Designing a minibinder for a VbhA antitoxin domain

The surface covered by the binder consists of two helical stretches and the loop between them, on a bacterial antitoxin VbhA domain-containing protein. It offers a hydrophobic patch of valine, alanine, phenylalanine and methionine, alongside polar groups and positively charged lysine and arginine side chains.

Target sequence: MGIKNDIEKFASDHKIALRDYQKSNLRNIEREYDGGKIDKDGVVNKVAFELKKEGRLLSSGEMRELKGKLH

Starting binder, 89 residues: SAEVERILRIVDNAEPTLGWDPNSDLYMWVYRVPDPRTGERVIAVLNDEDRLLAALVTRDGRAEIRVAPGASEEDARNAVRIVREWAAR

Modelled complex:
């Protein structure tokens, strides 16, 4: 199970609808993480920014939850 | 305030870095963006509700750190510390 699935599950749990371009960006985030270019904090940063661009501001509690769900 | 609104317009098109502050256990958005009027850098710290807490701006060639109106004393202290840390990089 890759972190893309972890992120999509987090989004589903919080009733966040991901746009198609965001799903493509999750694939890129997963590649960067699997390749060691970013760590889990980097993943949270990129995911939080993707959601912020569409008007969904994650709280600090939600960001911590997301980080905790990444395998 | 007009200054807050101008700072927010300056950072609106920029990609922030998400910073975690261990003192407050909060995530904050940190922007580092050149001021389009002067070319001088702006460093802005926004909370997880996208509200400006503090910023470094340059006026008359001098860097000044400003606290946004309405920020609590604790939030302002934490945000100023983050502004200073990023300014030193």
């Amino acid at each position: 199970m890759g972190i893309k699935n972890d992120i999509e599950k987090f989004a589903s749990d919080h009733k966040i609808a991901l746009r198609d371009y965001q799903k493509s960006n999750l694939r890129n985030i997963e590649r960067e993480y699997d390749g060691g270019k970013i760590d889990k904090d980097g993943v949270v940063n990129k995911v939080a920014f993707e959601l912020k661009k569409e008007g969904r501001l994650l709280s600090s509690g939600e960001m911590r939850e997301l980080k905790g769900k990444l395998h | 305030s007009a200054e807050v609104e101008r700072i927010l317009r300056i950072v609106d098109n920029a990609e922030p870095t998400l910073g975690w502050d261990p003192n407050s256990d909060l995530y904050m958005w940190v922007y580092r963006v050149p001021d389009p009027r002067t070319g001088e850098r702006v460093i802005a710290v926004l909370n997880d509700e996208d509200r400006l807490l503090a910023a470094l701006v340059t006026r008359d060639g001098r860097a000044e750190i400003r606290v946004a109106p309405g920020a609590s004393e604790e939030d302002a202290r934490n945000a100023v510390r983050i502004v200073r840390e990023w300014a030193a990089r």

All structures and outcomes here are computed predictions, and none has been tested by experiment.

In the starting model, the binder meets this surface with two strands and nearby loops. Its Leu18, Tyr27 and Trp29 cover the hydrophobic patch, while its Glu15 and Pro16 rest against target Phe49. Binder Asp25 and Asp50 form salt bridges, and binder Asp48 hydrogen-bonds to target Ser60. Each variant is made from the running best and compared with it.

1. What does Val30Ile do at a position in the binder's second strand that has no lasting contact with the target? Prediction: The modelled interface improves greatly, and this variant becomes the running best. Ile30 makes no steady contact either, but binder Tyr27 now also lies against target Arg64. The extra methyl group may act indirectly, adjusting how the strand sits.

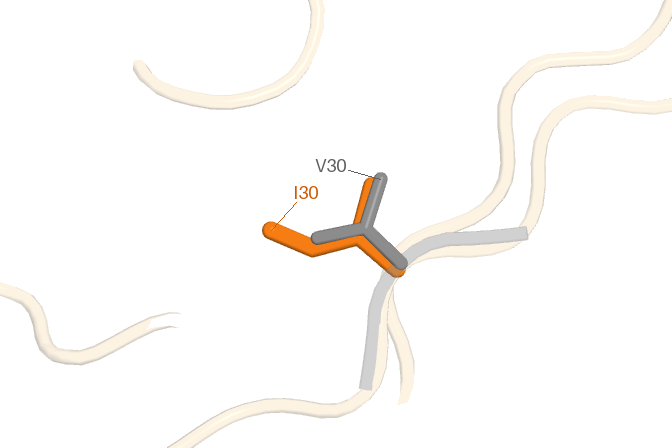
Val30Ile, with the old side chain gray and the new one orange; target residues, blue in close-ups, are too distant to appear here. Here and below, any dashes link polar atoms that lie close in one sampled model; only those that persist from model to model count as bonds in the text.

2. Binder Leu18, in the first strand, nestles against target Val44, Asn45 and Met63 and makes a backbone hydrogen bond to Asn45. How does Leu18Tyr fare? Prediction: It is far inferior by the score and is dropped. The binder can no longer be placed reliably on the target. A long, rigid ring with a polar tip probably fits poorly in a site that accommodates leucine.

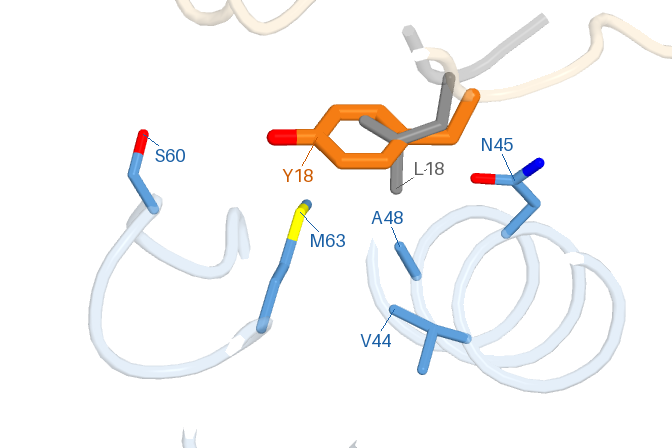
Leu18Tyr with target Val44, Asn45, Ala48, Ser60 and Met63.

3. Binder Ile10, in the first helix, has no steady target contact, while loop residue Glu15 leans on target Phe49. Binder Asp25 in the second strand and Asp50 in a loop pair with target Arg64 and Lys52, respectively. What follows from Ile10Ala + Glu15Val + Asp25Arg + Asp50Asn? Prediction: The combination is predicted to be highly damaging, so the running best stands. No dependable binding arrangement emerges. Removing the acidic partners of both target residues is a plausible cause, though no single change can be blamed.

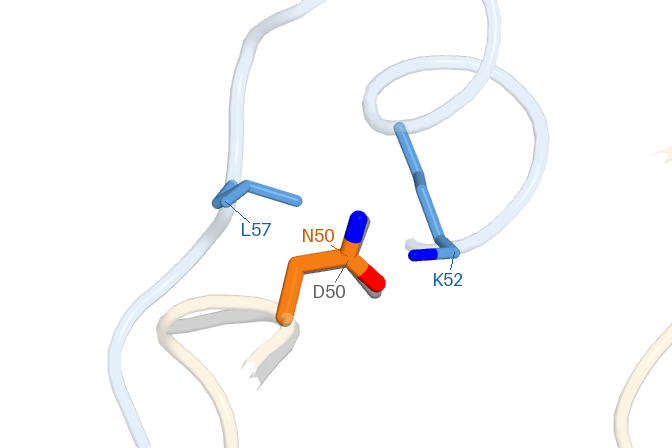
Asp50Asn, overlaid on the earlier design's pose, with target Lys52 and Leu57.

4. What if the binder's loop residue Glu15, which lies against target Phe49, is shortened by Glu15Asp? Prediction: The variant underperforms badly in silico and is set aside. Its position on the target is uncertain. Since the charge is unchanged, glutamate's length may be what lets it rest along the aromatic ring.

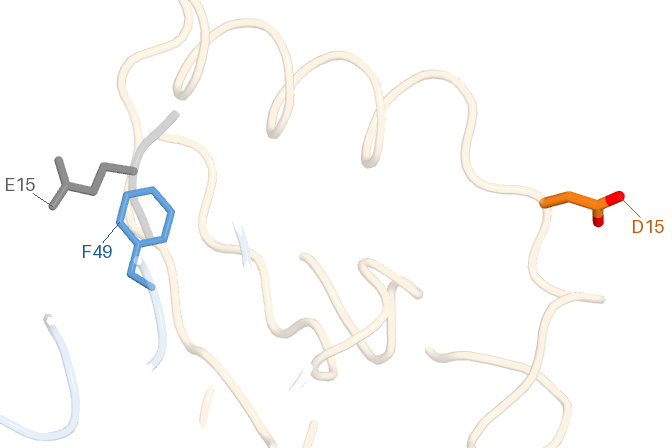
Glu15Asp, overlaid on the earlier design's pose, with target Phe49.

5. Binder Glu49 sits in a loop and only grazes target Leu57. What is the effect of Glu49Asp? Prediction: The modelled interface deteriorates sharply, and Glu49 stays. Aspartate brushes the same leucine, so the contacts do not explain the result.

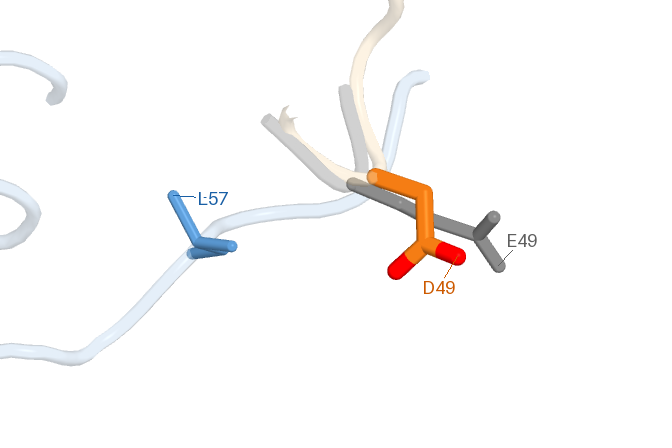
Glu49Asp with target Leu57.

6. Binder Leu26, in the second strand, makes marginal contact with target Ser60. How does Leu26Phe compare? Prediction: It is expected to reduce affinity substantially and is not kept. Phe26 still only skims Ser60. Binder Tyr31 gains a hydrogen bond to target Lys52, but the backbone hydrogen bonds from binder Asp25 to target Arg64 and from binder Tyr27 to target Ser60 disappear, as does the contact between Tyr27 and Arg64. The bulkier ring may push its neighbours on the strand out of position.

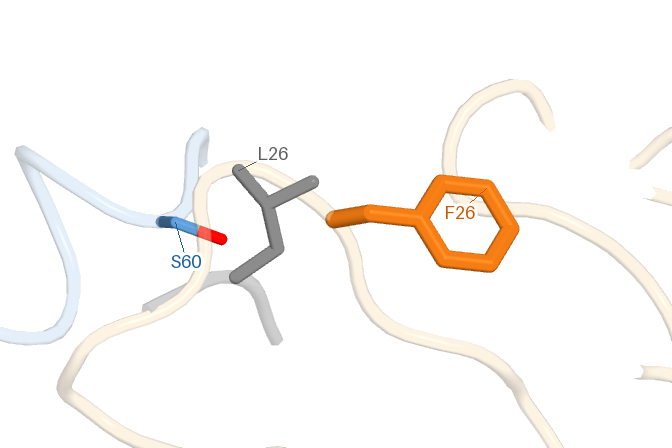
Leu26Phe with target Ser60.

7. What happens when Leu18Ala trims the binder side chain that sits among target Val44, Asn45 and Met63? Prediction: The change is predicted to be severely damaging, and leucine is retained. The model finds no trustworthy placement for the binder. Alanine can still form backbone hydrogen bonds, which suggests that filling this hydrophobic site matters too.

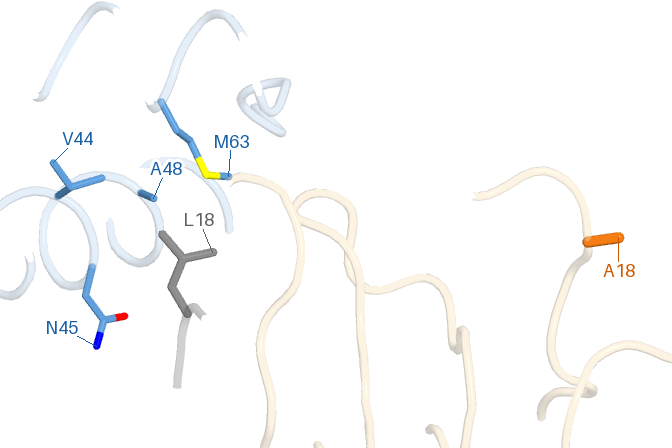
Leu18Ala, overlaid on the earlier design's pose, with target Val44, Asn45, Ala48 and Met63.

8. Glu15Ile puts a hydrophobic side chain where the binder's glutamate meets target Phe49. How does the design respond? Prediction: By the score it is greatly inferior, leaving the running best unchanged. The complex is too uncertain for new contacts to be read. Isoleucine branches close to the backbone and may lack the reach and flexibility that glutamate brings to this loop.

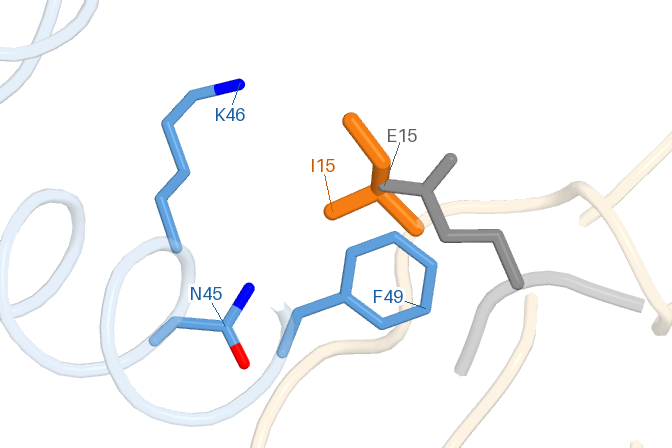
Glu15Ile with target Asn45, Lys46 and Phe49.

9. Binder Glu15 touches target Phe49, and binder Asp25 pairs with target Arg64. In the binder's first strand Thr17 brushes target Asn45, while its loop residue Pro36 has no steady contact. What comes of Glu15Val + Thr17Gln + Asp25Arg + Pro36Lys? Prediction: This set underperforms by a wide margin in silico and is discarded. No reliable docking is found. Arginine at binder position 25 could repel target Arg64, but its effect cannot be separated from the other changes.

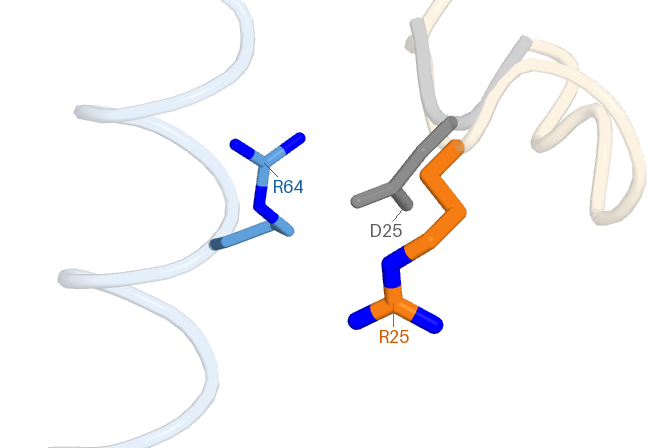
Asp25Arg with target Arg64.

10. The binder's loop residue Asp50 forms a salt bridge with target Lys52 and rests on target Leu57. What does Asp50Pro bring? Prediction: A large reduction in affinity is expected, so Asp50 remains. The binding geometry becomes uncertain. Proline removes the negative charge and restricts the backbone, and either could contribute.

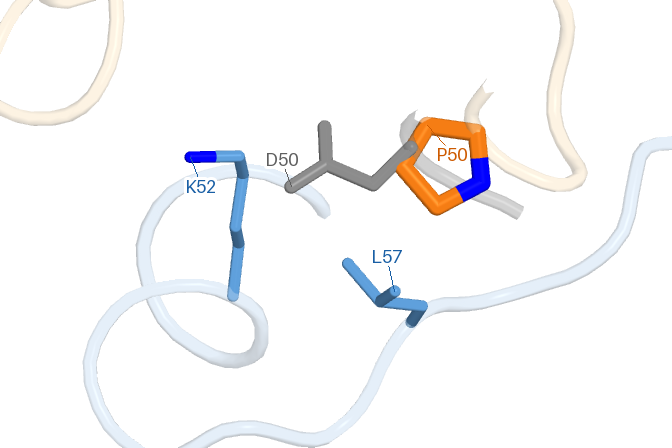
Asp50Pro with target Lys52 and Leu57.

11. Binder Leu18 combines contacts to target Val44, Asn45 and Met63 with a backbone hydrogen bond to Asn45. Where does Leu18Pro lead? Prediction: The modelled interface deteriorates severely, and the change is rejected. The binder has no well-defined position. Proline lacks both leucine's reach and an amide hydrogen, so it probably disturbs the hydrophobic fit and the strand's hydrogen bonding together.

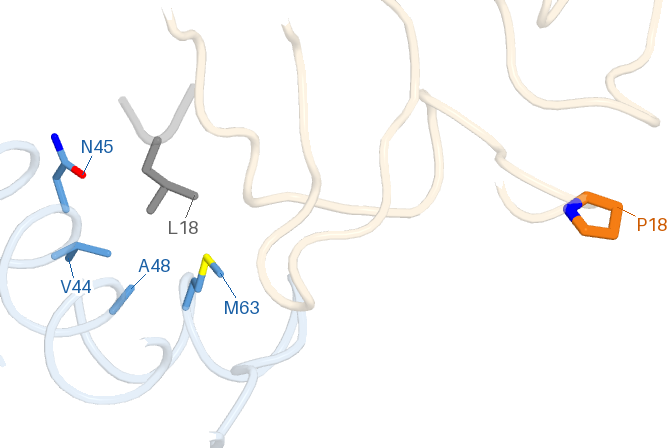
Leu18Pro, overlaid on the earlier design's pose, with target Val44, Asn45, Ala48 and Met63.

12. Binder Asp25 lies against target Arg64, holding it through a salt bridge and a backbone hydrogen bond. What does lengthening it with Asp25Glu do? Prediction: The variant is inferior by the score and is not carried forward. Glu25 keeps the backbone bond but loses the salt bridge and the close packing. Binder Trp20 now meets Arg64, and binder Trp29 loses touch with target Met63. The longer side chain seems to put its charge in a less useful place.

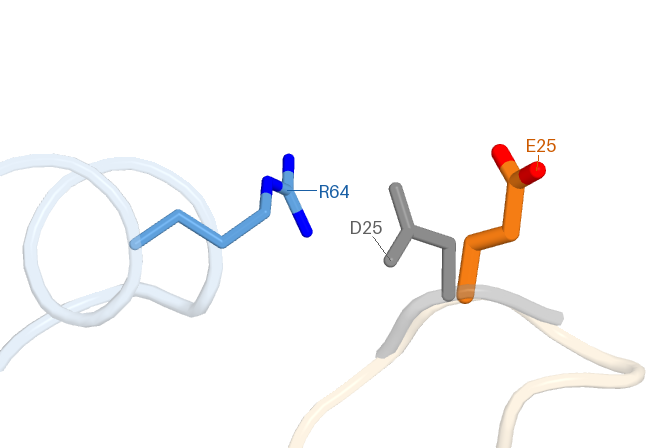
Asp25Glu with target Arg64.

13. Binder Tyr27, in the second strand, spans target Ser60, Met63 and Arg64 and makes a backbone hydrogen bond to Ser60. How does Tyr27Met perform? Prediction: It is predicted to be very damaging, and tyrosine stays. The model cannot settle on a bound arrangement. A slender, flexible methionine probably cannot replace the broad face of the ring.

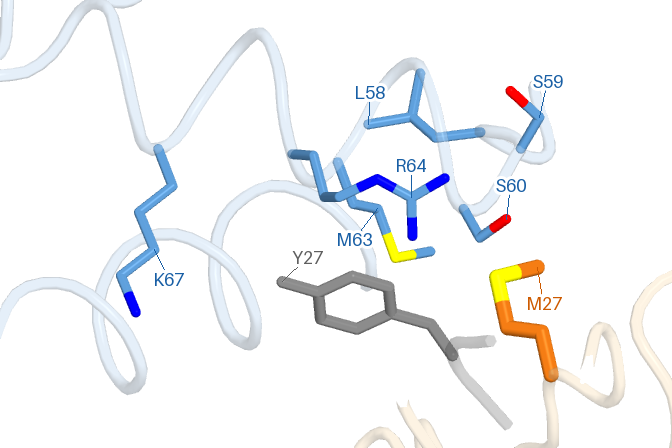
Tyr27Met with target Leu58, Ser59, Ser60, Met63, Arg64 and Lys67.

14. What results from Glu49Ala, which removes a charge from the binder loop where it lightly touches target Leu57? Prediction: The variant underperforms in silico, and the running best holds. Ala49 keeps the faint contact, while binder Trp29 parts from target Met63. These small differences leave the cause unclear.

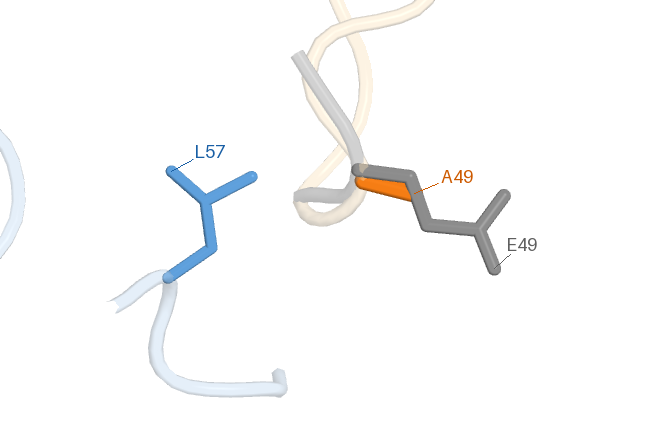
Glu49Ala with target Leu57.

15. Binder Glu15 and Pro16 lean on target Phe49, binder Thr17 skims target Asn45, and binder Leu18 sits by target Val44, Asn45 and Met63. What about Glu15Asp + Pro16Thr + Thr17Ser + Leu18Phe? Prediction: Together they are expected to reduce affinity greatly, and none is kept. No credible placement remains. Glu15Asp is already very damaging alone in the model and could suffice, so the roles of the others are unresolved.

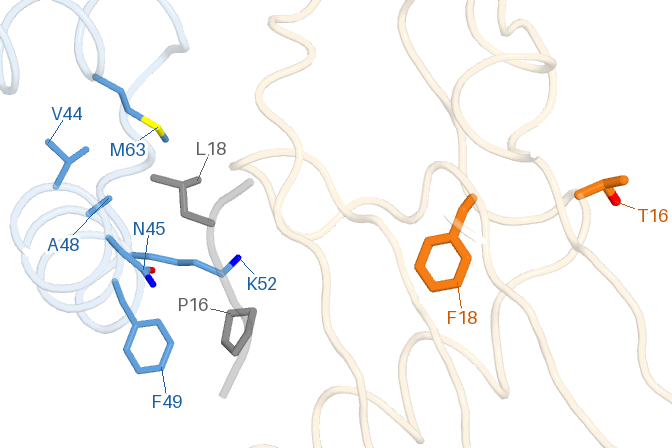
Leu18Phe + Pro16Thr, overlaid on the earlier design's pose, with target Val44, Asn45, Ala48, Phe49, Lys52 and Met63.

16. How does the binder fare with Asp50Gly, at the loop position that engages target Lys52 and Leu57? Prediction: It is far inferior by the score, and aspartate is retained. Its placement on the target is again unreliable. Flexible glycine and rigid proline give similar outcomes, pointing to the missing aspartate side chain and its salt bridge as the likely common cause.

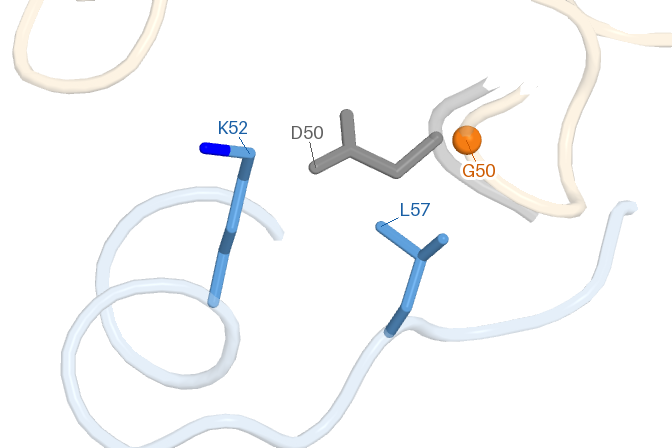
Asp50Gly with target Lys52 and Leu57.

17. Binder Trp20, in the first strand, has no persistent target contact. What is the result of Trp20Tyr? Prediction: The change is predicted to be advantageous and joins Val30Ile in the running best. Tyr20 makes no lasting contact either, so the interface offers no direct explanation. The smaller ring may suit the binder's own fold.

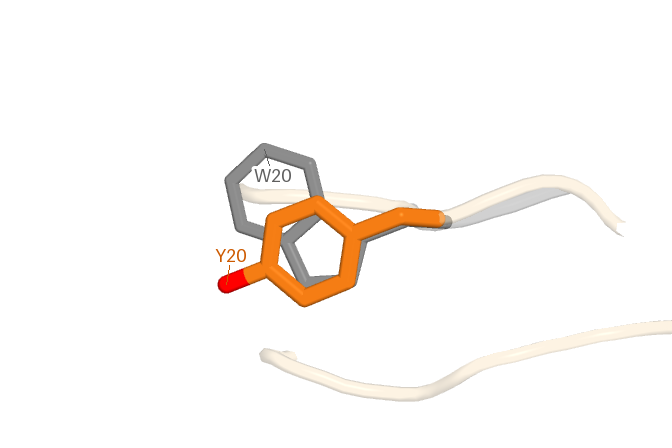
Trp20Tyr, with no target residue near enough to be drawn.

18. Binder Ile10 and Glu74, in the first and second helices, and Gly19 and Met28, in the first and second strands, all lack steady target contacts. What does Ile10Leu + Gly19Glu + Met28Tyr + Glu74Ala do? Prediction: The variant outperforms the running best in silico and replaces it. None of the new residues engages the target steadily, but binder Leu26 settles against target Ser60, while binder Trp29 loses contact with target Met63. Tyrosine suits strands, glycine generally does not, and leucine and alanine favor helices, so the fold may be better supported. No single change can take the credit.

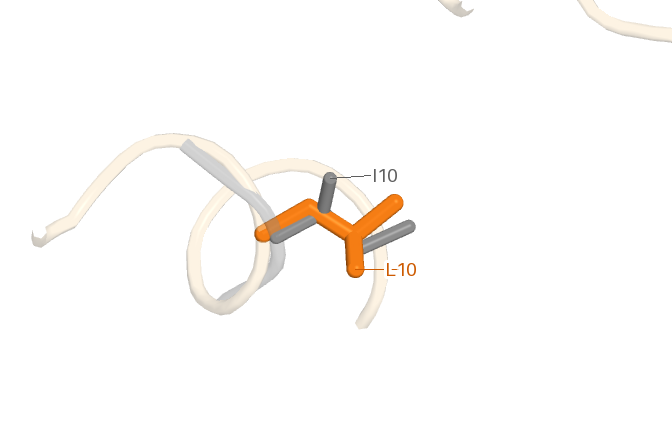
Ile10Leu, with no target residue near enough to be drawn.

The best design overall is variant 18, which carries Ile10Leu + Gly19Glu + Trp20Tyr + Met28Tyr + Val30Ile + Glu74Ala. It is far superior to the start by the score, and its interface is predicted with confidence.

Final sequence: SAEVERILRLVDNAEPTLEYDPNSDLYYWIYRVPDPRTGERVIAVLNDEDRLLAALVTRDGRAEIRVAPGASEADARNAVRIVREWAAR

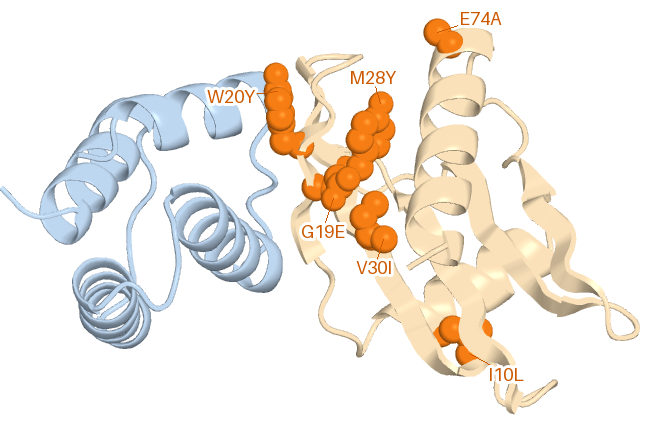
The whole final complex, with the target pale blue, the binder pale orange and the side chains that differ from the start as orange spheres.

What does this target want from a binder? Over the hydrophobic patch, the predictions favor leucine at binder position 18, against target Val44, Asn45 and Met63, and an aromatic tyrosine at 27, across target Ser60, Met63 and Arg64. They favor glutamate at binder position 15 beside target Phe49, and aspartates at 25 and 50 to pair with target Arg64 and Lys52.

Other binder residues complete the modelled interface: Trp29 covers target Ala48, Phe49 and Lys52, Pro16 meets target Phe49, and Asp48 lies against target Ser59 and hydrogen-bonds to Ser60. None of these is changed on its own, so their side-chain requirements remain open. The contact between binder Trp29 and target Met63 appears dispensable, since the best design lacks it.

The predictions argue against resizing binder Leu18, shortening or branching Glu15, replacing the ring of Tyr27, lengthening Asp25 or removing the salt-bridging charges. They also favor keeping binder Leu26 and Glu49, where even a light contact does not mean freedom to substitute. The predicted gains all come from positions without steady target contact, which favors preserving the contacting side chains while refining the structure that supports them.